The binder covers the last strand of an FAD-dependent blue-light sensor from Flavobacteriaceae, together with a nearby helix and a patch of strands and loops bearing a phenylalanine. It is a 73-residue minibinder.

Target sequence: MFHTICYVSNASKNLVEKDINILFEQVTSFNNSKNIKGILLFSSGSGNIFQILEDNKETINDLFYNQIKLDPRHKNIFVDIEKEYPGSVFNEYSSKFNTIKNTEDLKKIISYLESNKFNSTHEKLKRLLDPYGIFNDIKIKNPQLSLRIFL

Starting binder: EEPVAYVQVKENGTVVVDLGDATKNGEDVDLEKVHKKVKKVLKKKGYPEEVIIIFIFQELPEDDEDVEEEVEV

Modelled complex:
Amino acid sequence: MFHTICYVSNASKNLVEKDINILFEQVTSFNNSKNIKGILLFSSGSGNIFQILEDNKETINDLFYNQIKLDPRHKNIFVDIEKEYPGSVFNEYSSKFNTIKNTEDLKKIISYLESNKFNSTHEKLKRLLDPYGIFNDIKIKNPQLSLRIFL
Amino acid sequence: EEPVAYVQVKENGTVVVDLGDATKNGEDVDLEKVHKKVKKVLKKKGYPEEVIIIFIFQELPEDDEDVEEEVEV
Repeated sequence: MFHTICYVSNASKNLVEKDINILFEQVTSFNNSKNIKGILLFSSGSGNIFQILEDNKETINDLFYNQIKLDPRHKNIFVDIEKEYPGSVFNEYSSKFNTIKNTEDLKKIISYLESNKFNSTHEKLKRLLDPYGIFNDIKIKNPQLSLRIFL
Repeated sequence: EEPVAYVQVKENGTVVVDLGDATKNGEDVDLEKVHKKVKKVLKKKGYPEEVIIIFIFQELPEDDEDVEEEVEV
């Protein structure tokens, strides 16, 4: 069984490019040392962080709830996927954890997810990554509906 | 009183929730509460329960909305 957590968050406003590069290196080194698969994506224009983690349940829960959720380098964390699967989501994509730093990297993961378009998890991940979420043009020219939310 | 989020529904039914203004000074927002409110409003408007919601934190330029709203000048 493979456990997947997919979340978005907001990078702390005081982080600069150097801090982000250090973060990417730390996350990649740690996850690869533990054979944790997934991706980490950062949008410098918006401060959006998007991460997918895949491994066994105990490893992923310890990493997410005891380390990632407590990391002061981001806040406003929302879990989009927290689910177990009989098969690996990333089995055919990469043997290791990867960072997505540009549009070319994003296109590669989107193309991979499209190759299994009838897999509901791959379709959800594709839509979460698709062009207005993280790197592509986020503005929406002709929305079906526009709302303002108050708490 | 100011909104905590601006929500736009794409042509393909994906829902984009922008919290950029509410988080611009490093503020925390109760995202679970926002998520629940968005789902409730969309349900009343006939959207499926399985709608995909994306949170972003972007202080978008006002060009698209402000250009259309500048008629008030």

All structures and outcomes here are computed predictions, not laboratory measurements. Each candidate mutates the incumbent, the best design so far. Mutated residues belong to the binder, and the residues they touch belong to the target.

## Candidate 1: L31T, K45Y, Q58D

In the binder's helix, Leu31 rests on target Asn76 and Phe78, and Lys45 on Leu145; loop residue Gln58 touches Ile138. The modelled interface improves, making this the incumbent. Thr31 adds a hydrogen bond to the Ile77 backbone, Tyr45 also reaches Leu147, and Asp58 leaves Ile138. The added bond and broader packing may both help.

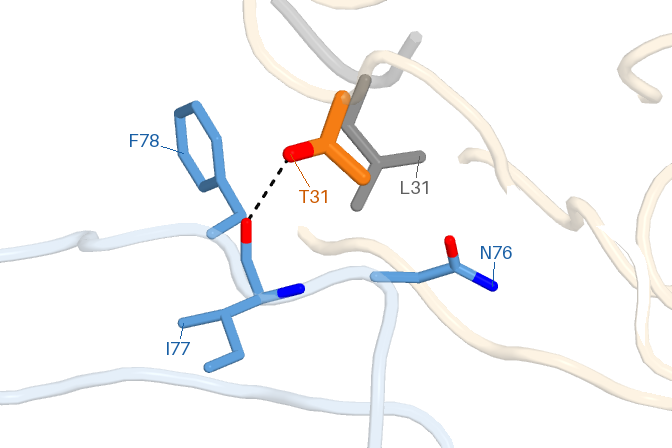
L31T, with the old side chain gray, the new one orange, and target Asn76, Ile77 and Phe78 blue. The close-ups each come from a single predicted structure, whose polar contacts are dashed; the text counts only contacts that most of the models share.

## Candidate 2: E11S, T31W

Loop residue Glu11 hydrogen-bonds through its backbone to target Gln144, while Thr31 contacts Asn76, Ile77 and Phe78. The calculation strongly disfavors the pair. Ser11 loses its bond and Trp31 loses Asn76, perhaps because an indole is too bulky there.

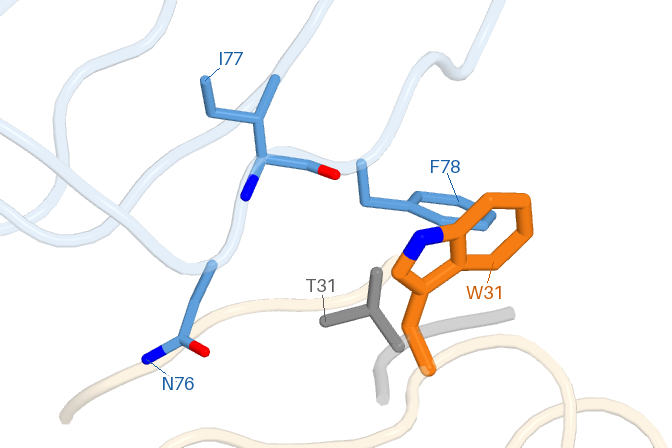
T31W beside target Asn76, Ile77 and Phe78.

## Candidate 3: V34F, I54F, F57Y

Helical Val34 touches target Leu151, strand residue Ile54 meets Leu128 and Pro131, and loop residue Phe57 lies against Ser9, Asn10, Asn48 and Asn76. The modelled interface deteriorates sharply. The binder shifts, with both new phenylalanines on Phe78 and Tyr57 against Ser46 and Ile138. The original arrangement probably cannot accommodate all three larger residues.

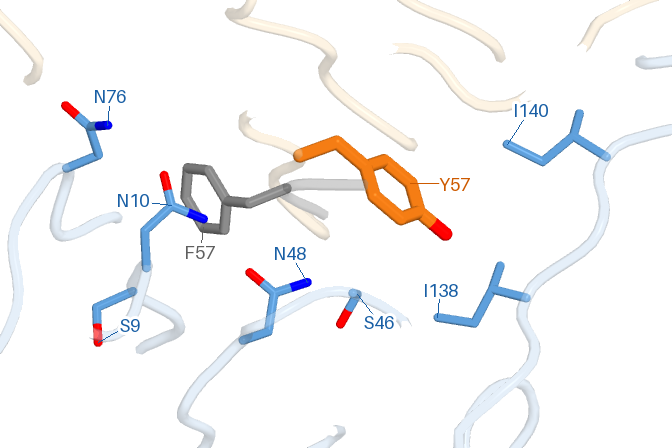
F57Y with target Ser9, Asn10, Ser46, Asn48, Asn76 and Ile138.

## Candidate 4: E32Y, E62P

Helical Glu32 leans on target Phe78; loop residue Glu62 has no lasting partner. The calculation favors this candidate, and both mutations carry forward. Tyr32 keeps Phe78 and hydrogen-bonds to the Val79 backbone, while Pro62 makes no steady contact. An aromatic ring plausibly suits Phe78 better than a carboxylate, though proline may also help by stiffening its loop.

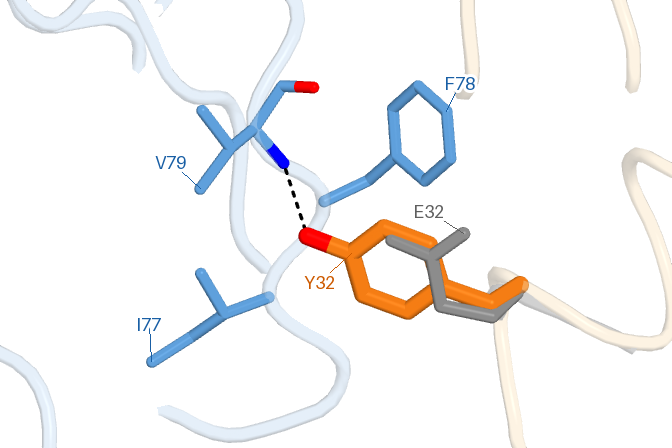
E32Y beside target Ile77, Phe78 and Val79.

## Candidate 5: E2D, F57L

Near the binder's start, Glu2 touches target Phe150. Phe57 contacts Ser9, Asn10 and Asn76, with a backbone hydrogen bond to Lys13. The change is computed to be highly unfavorable. The binder cannot be placed reliably, so contacts offer no explanation.

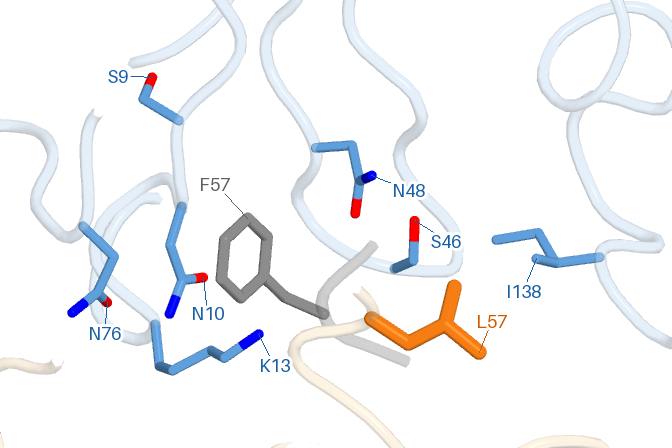
F57L overlaid on the incumbent's pose, near target Ser9, Asn10, Lys13 and Asn76.

## Candidate 6: E27P, F55Y

The loop backbone at Glu27 hydrogen-bonds to target Asn76; strand residue Phe55 touches Val8 and Phe78 and bonds to Asn48. The modelled interface deteriorates greatly. Pro27 loses its partner, and Tyr55 retains only Phe78. Proline may distort the loop, and a hydroxyl may fit poorly near Val8.

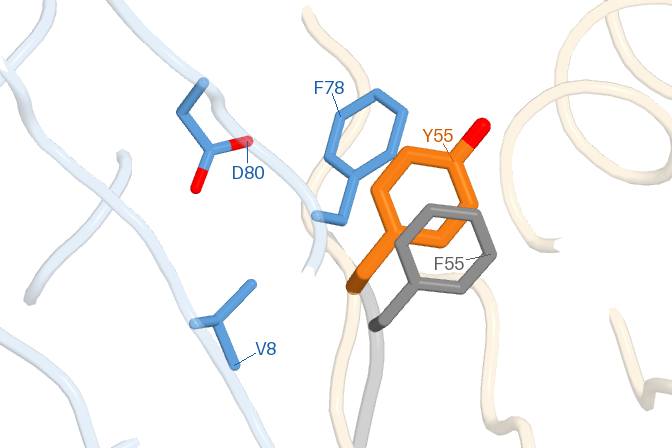
F55Y with target Val8, Phe78 and Asp80.

## Candidate 7: G13R, F57Q

Strand residue Gly13 grazes target Arg127 and Gln144, while Phe57 sits against Ser9, Asn10 and Asn76. This pair is disfavored by the calculation. Arg13 finds no steady partner, and Gln57 trades Ser9 and Asn76 for Lys75, suggesting that a flexible amide replaces the ring poorly.

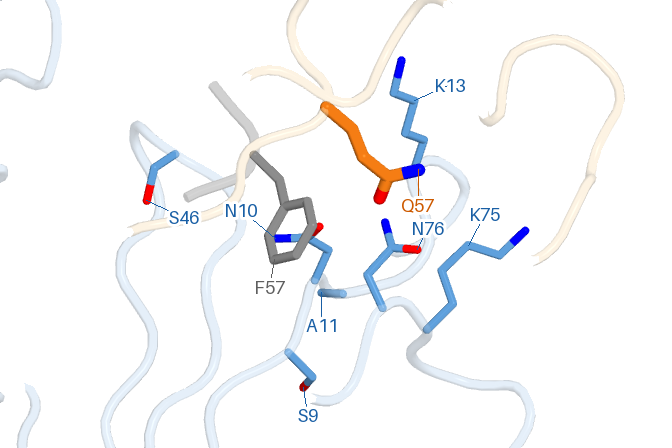
F57Q among target Ser9, Asn10, Lys13, Lys75 and Asn76.

## Candidate 8: E11Y, L60I

Both are loop positions: Glu11 bonds through its backbone to target Gln144, and Leu60 has no regular contact. The calculation weighs heavily against the candidate. No dependable pose emerges, leaving the cause unclear.

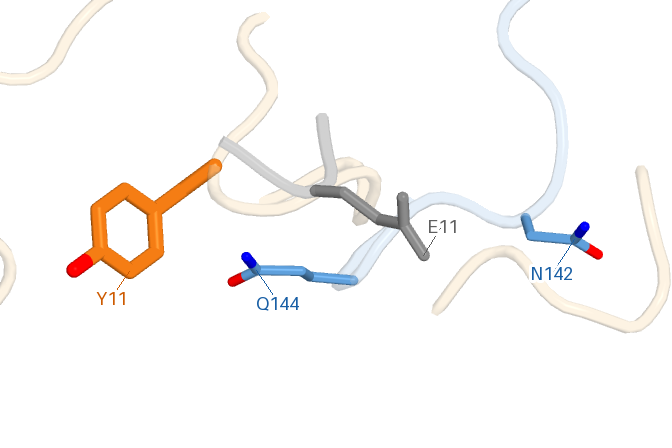
E11Y overlaid on the incumbent's pose, near target Asn142 and Gln144.

## Candidate 9: A5L, T14W, Y45W

In the binder's strands, Ala5 pairs with target Ile149 and touches Leu151, and Thr14 hydrogen-bonds to Arg127. Tyr45 covers Leu145 and Leu147. The modelled interface deteriorates markedly. Leu5 adds packing against Ile149, Trp45 keeps both leucines, and Trp14 exchanges its bond for contact with Asp130, Pro131 and Ile134. The extra bulk may disturb the fit, as binder Gln8 also loses contacts.

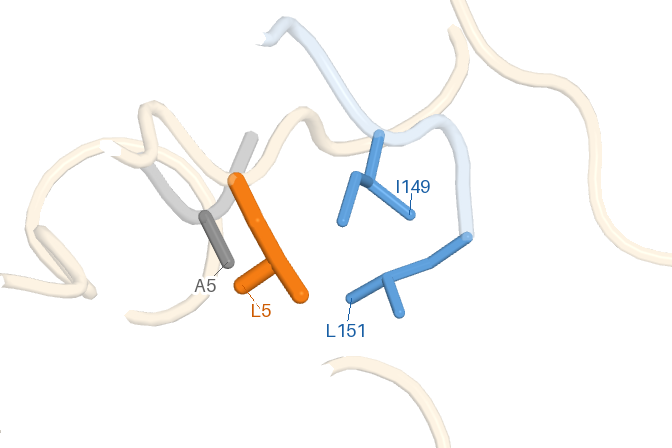
A5L beside target Ile149 and Leu151.

## Candidate 10: E2F, P3V, F57W

Glu2 and Pro3 meet target Phe150 and Leu151, respectively; Phe57 meets Ser9, Asn10 and Asn76. The trio is computed to be very unfavorable. Phe2 and Val3 keep those partners, but Trp57 loses Ser9, and hydrogen bonds elsewhere to target Asn10 and Lys75 disappear. The larger ring may crowd this patch.

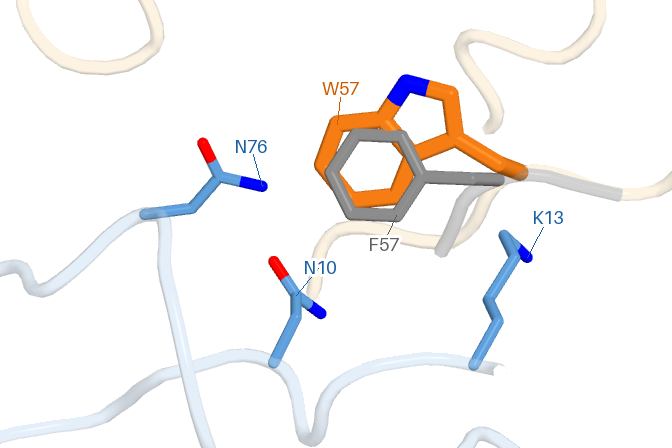
F57W with target Asn10, Lys13 and Asn76, the old binder overlaid on the new pose.

## Candidate 11: F55T, F57Q

Phe55 packs against target Val8 and Phe78, and Phe57 against Ser9, Asn10 and Asn76. Replacing both is strongly disfavored by the calculation. The binder's placement becomes uncertain, possibly because these rings anchor it.

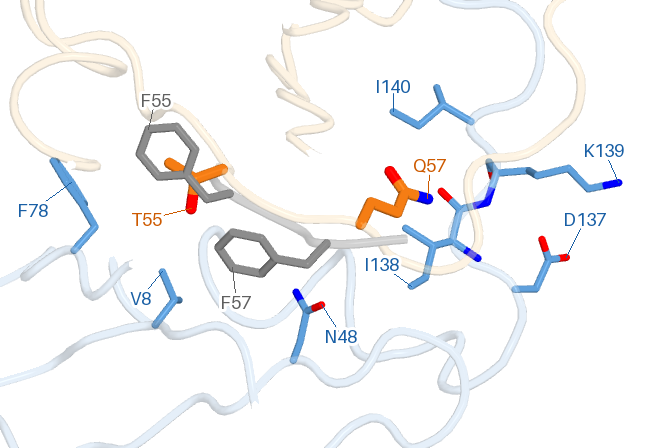
F55T and F57Q overlaid on the incumbent's pose, with target Val8, Asn48, Phe78 and Ile138.

## Candidate 12: V4I, I56M, E69N

All three lie in strands. Val4 touches target Arg148 and Phe150, Glu69 pairs with their backbones, and Ile56 contacts Asn48 and Ile138. The modelled interface is about as good as before, so the incumbent stays. Ile4 gains a backbone bond to Ile149, Met56 moves to Pro131, and Asn69 loses its pairing. Gains and losses may cancel.

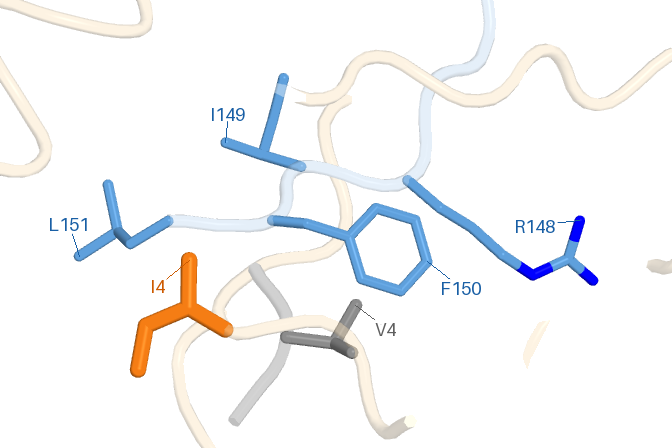
V4I along target Arg148, Ile149, Phe150 and Leu151.

## Candidate 13: G13N, Y32F, I56Q

Gly13 skims target Arg127 and Gln144, Tyr32 engages Phe78 and Val79, and Ile56 touches Asn48 and Ile138. The modelled interface deteriorates substantially. Asn13 remains peripheral, Phe32 lacks the hydroxyl to bond with Val79, and Gln56 makes only glancing contact. Either of the last two changes could be costly.

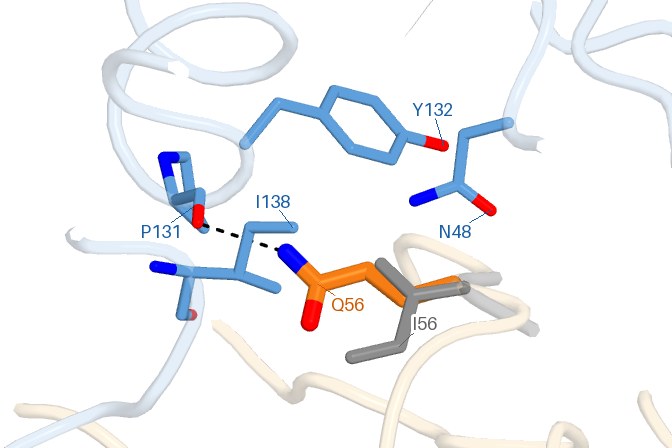
I56Q with target Asn48, Pro131, Tyr132 and Ile138.

## Candidate 14: V7Q, V9N, F57V

Strand residues Val7 and Val9 pair with target Leu147, Gln144 and Leu145, while Phe57 occupies the Ser9, Asn10 and Asn76 patch. The calculation strongly disfavors the set. No reliable pose results; polar replacements for strand-favoring valines may undermine the pairing, and a ring is lost too.

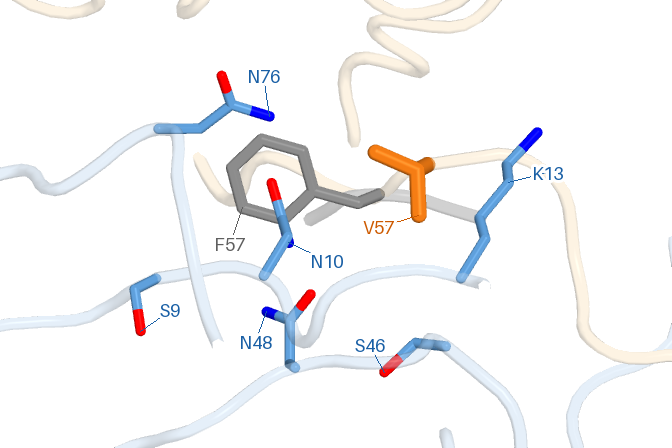
F57V with target Ser9, Asn10, Lys13 and Asn76.

## Candidate 15: K10L, I52V, D64E

Strand residue Lys10 forms a salt bridge with target Asp130 and contacts Ile140 and Gln144. In the loops, Ile52 touches Lys124, Arg127 and Leu128, and Asp64 has no steady partner. The result is computed to be favorable and becomes the incumbent. Leu10 trades its salt bridge for packing against Pro131, Val52 releases Lys124, and Glu64 forms a salt bridge with Arg148. Nonpolar packing and glutamate's longer reach may both contribute.

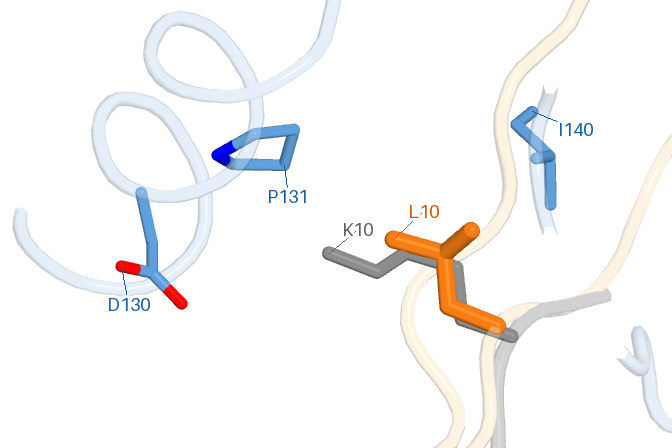
K10L beside target Asp130, Pro131 and Ile140.

## Candidate 16: N12S, I54A

Loop residue Asn12 brushes target Arg127 and Gln144; Ile54 covers Leu128, Pro131 and Phe135. The calculation is essentially indifferent, and the incumbent remains. Ser12 hydrogen-bonds to Arg127 and Asp130, perhaps offsetting the smaller Ala54's loss of Phe135.

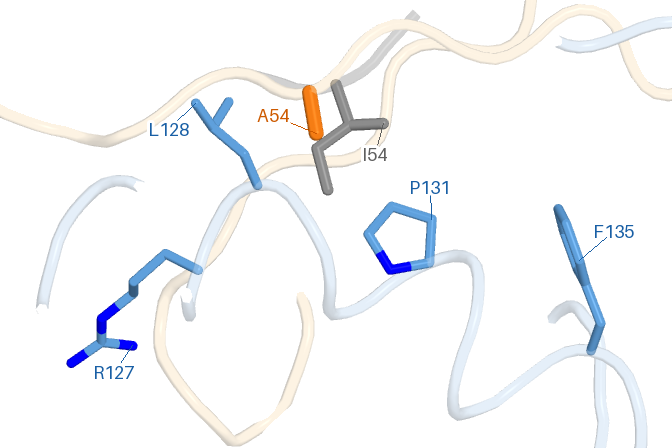
I54A with target Arg127, Leu128, Pro131 and Phe135.

## Candidate 17: A5L, E11D, Y32K

Ala5 and Glu11 make backbone bonds to target Ile149 and Gln144, and Tyr32 engages Phe78 and Val79. The modelled interface deteriorates steeply. Leu5 and Asp11 keep their bonds, but Lys32 loses Val79 and scarcely reaches Phe78. Losing tyrosine is a plausible cause, though Leu5 may share responsibility.

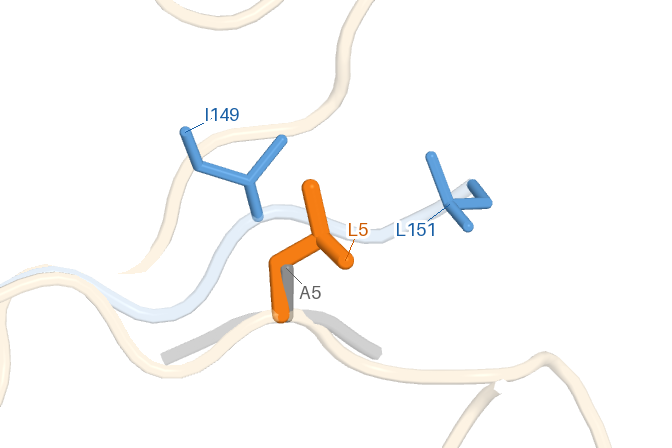
A5L next to target Ile149 and Leu151.

## Candidate 18: E59P, E68L

In the loops, Glu59 has no steady contact, while Glu68 touches target Leu145 and pairs with the Ser146 backbone. The pair is computed to be unfavorable. Pro59 gains no partner and Leu68 only grazes Ser146, so the lost pairing may be responsible.

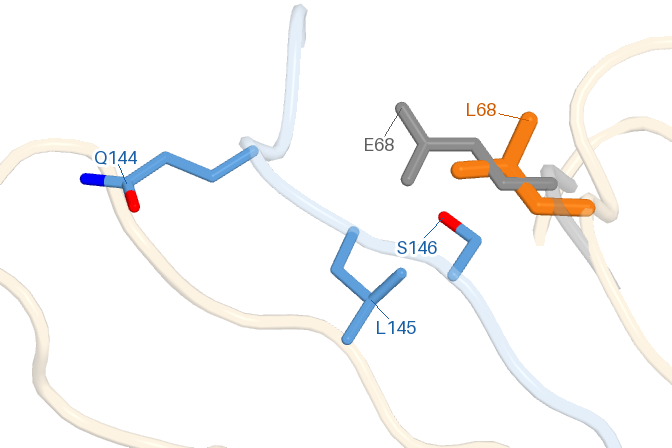
E68L with target Gln144, Leu145 and Ser146.

## The resulting design

Candidate 15 is best overall, and its predicted interface is confident and far better than the starting one. It carries K10L, L31T, E32Y, K45Y, I52V, Q58D, E62P and D64E.

Final binder: EEPVAYVQVLENGTVVVDLGDATKNGEDVDTYKVHKKVKKVLKKYGYPEEVVIIFIFDELPPDEEDVEEEVEV

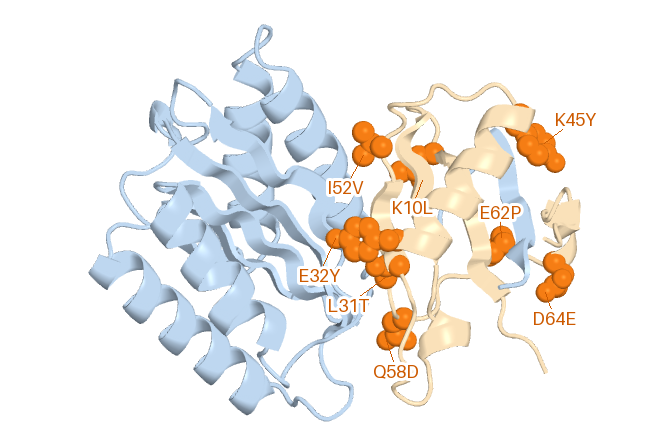
The final complex, with the target pale blue, the binder pale orange, and side chains that differ from the start as orange spheres.

The predictions favor backbone pairing along target Gln144 to Leu151, supplied by binder positions 3 to 11 and 68 to 71. Nonpolar surfaces accompany it: compact Ala5, Val7 and Val9, with Leu10 and Tyr45 nearby. Against target Phe78, they favor binder Thr31 and Tyr32, whose hydroxyls can reach the adjacent backbone, along with Phe55. They also favor Phe57 against target Ser9, Asn10 and Asn76, and a glutamate at binder position 64 near target Arg148.

The calculations argue against replacing binder Phe55, Phe57, Tyr32 or Glu11, adding bulk at positions 5, 14 or 31, and making positions 7, 9 or 56 polar. Because every candidate combines mutations, these preferences for individual positions remain inferences.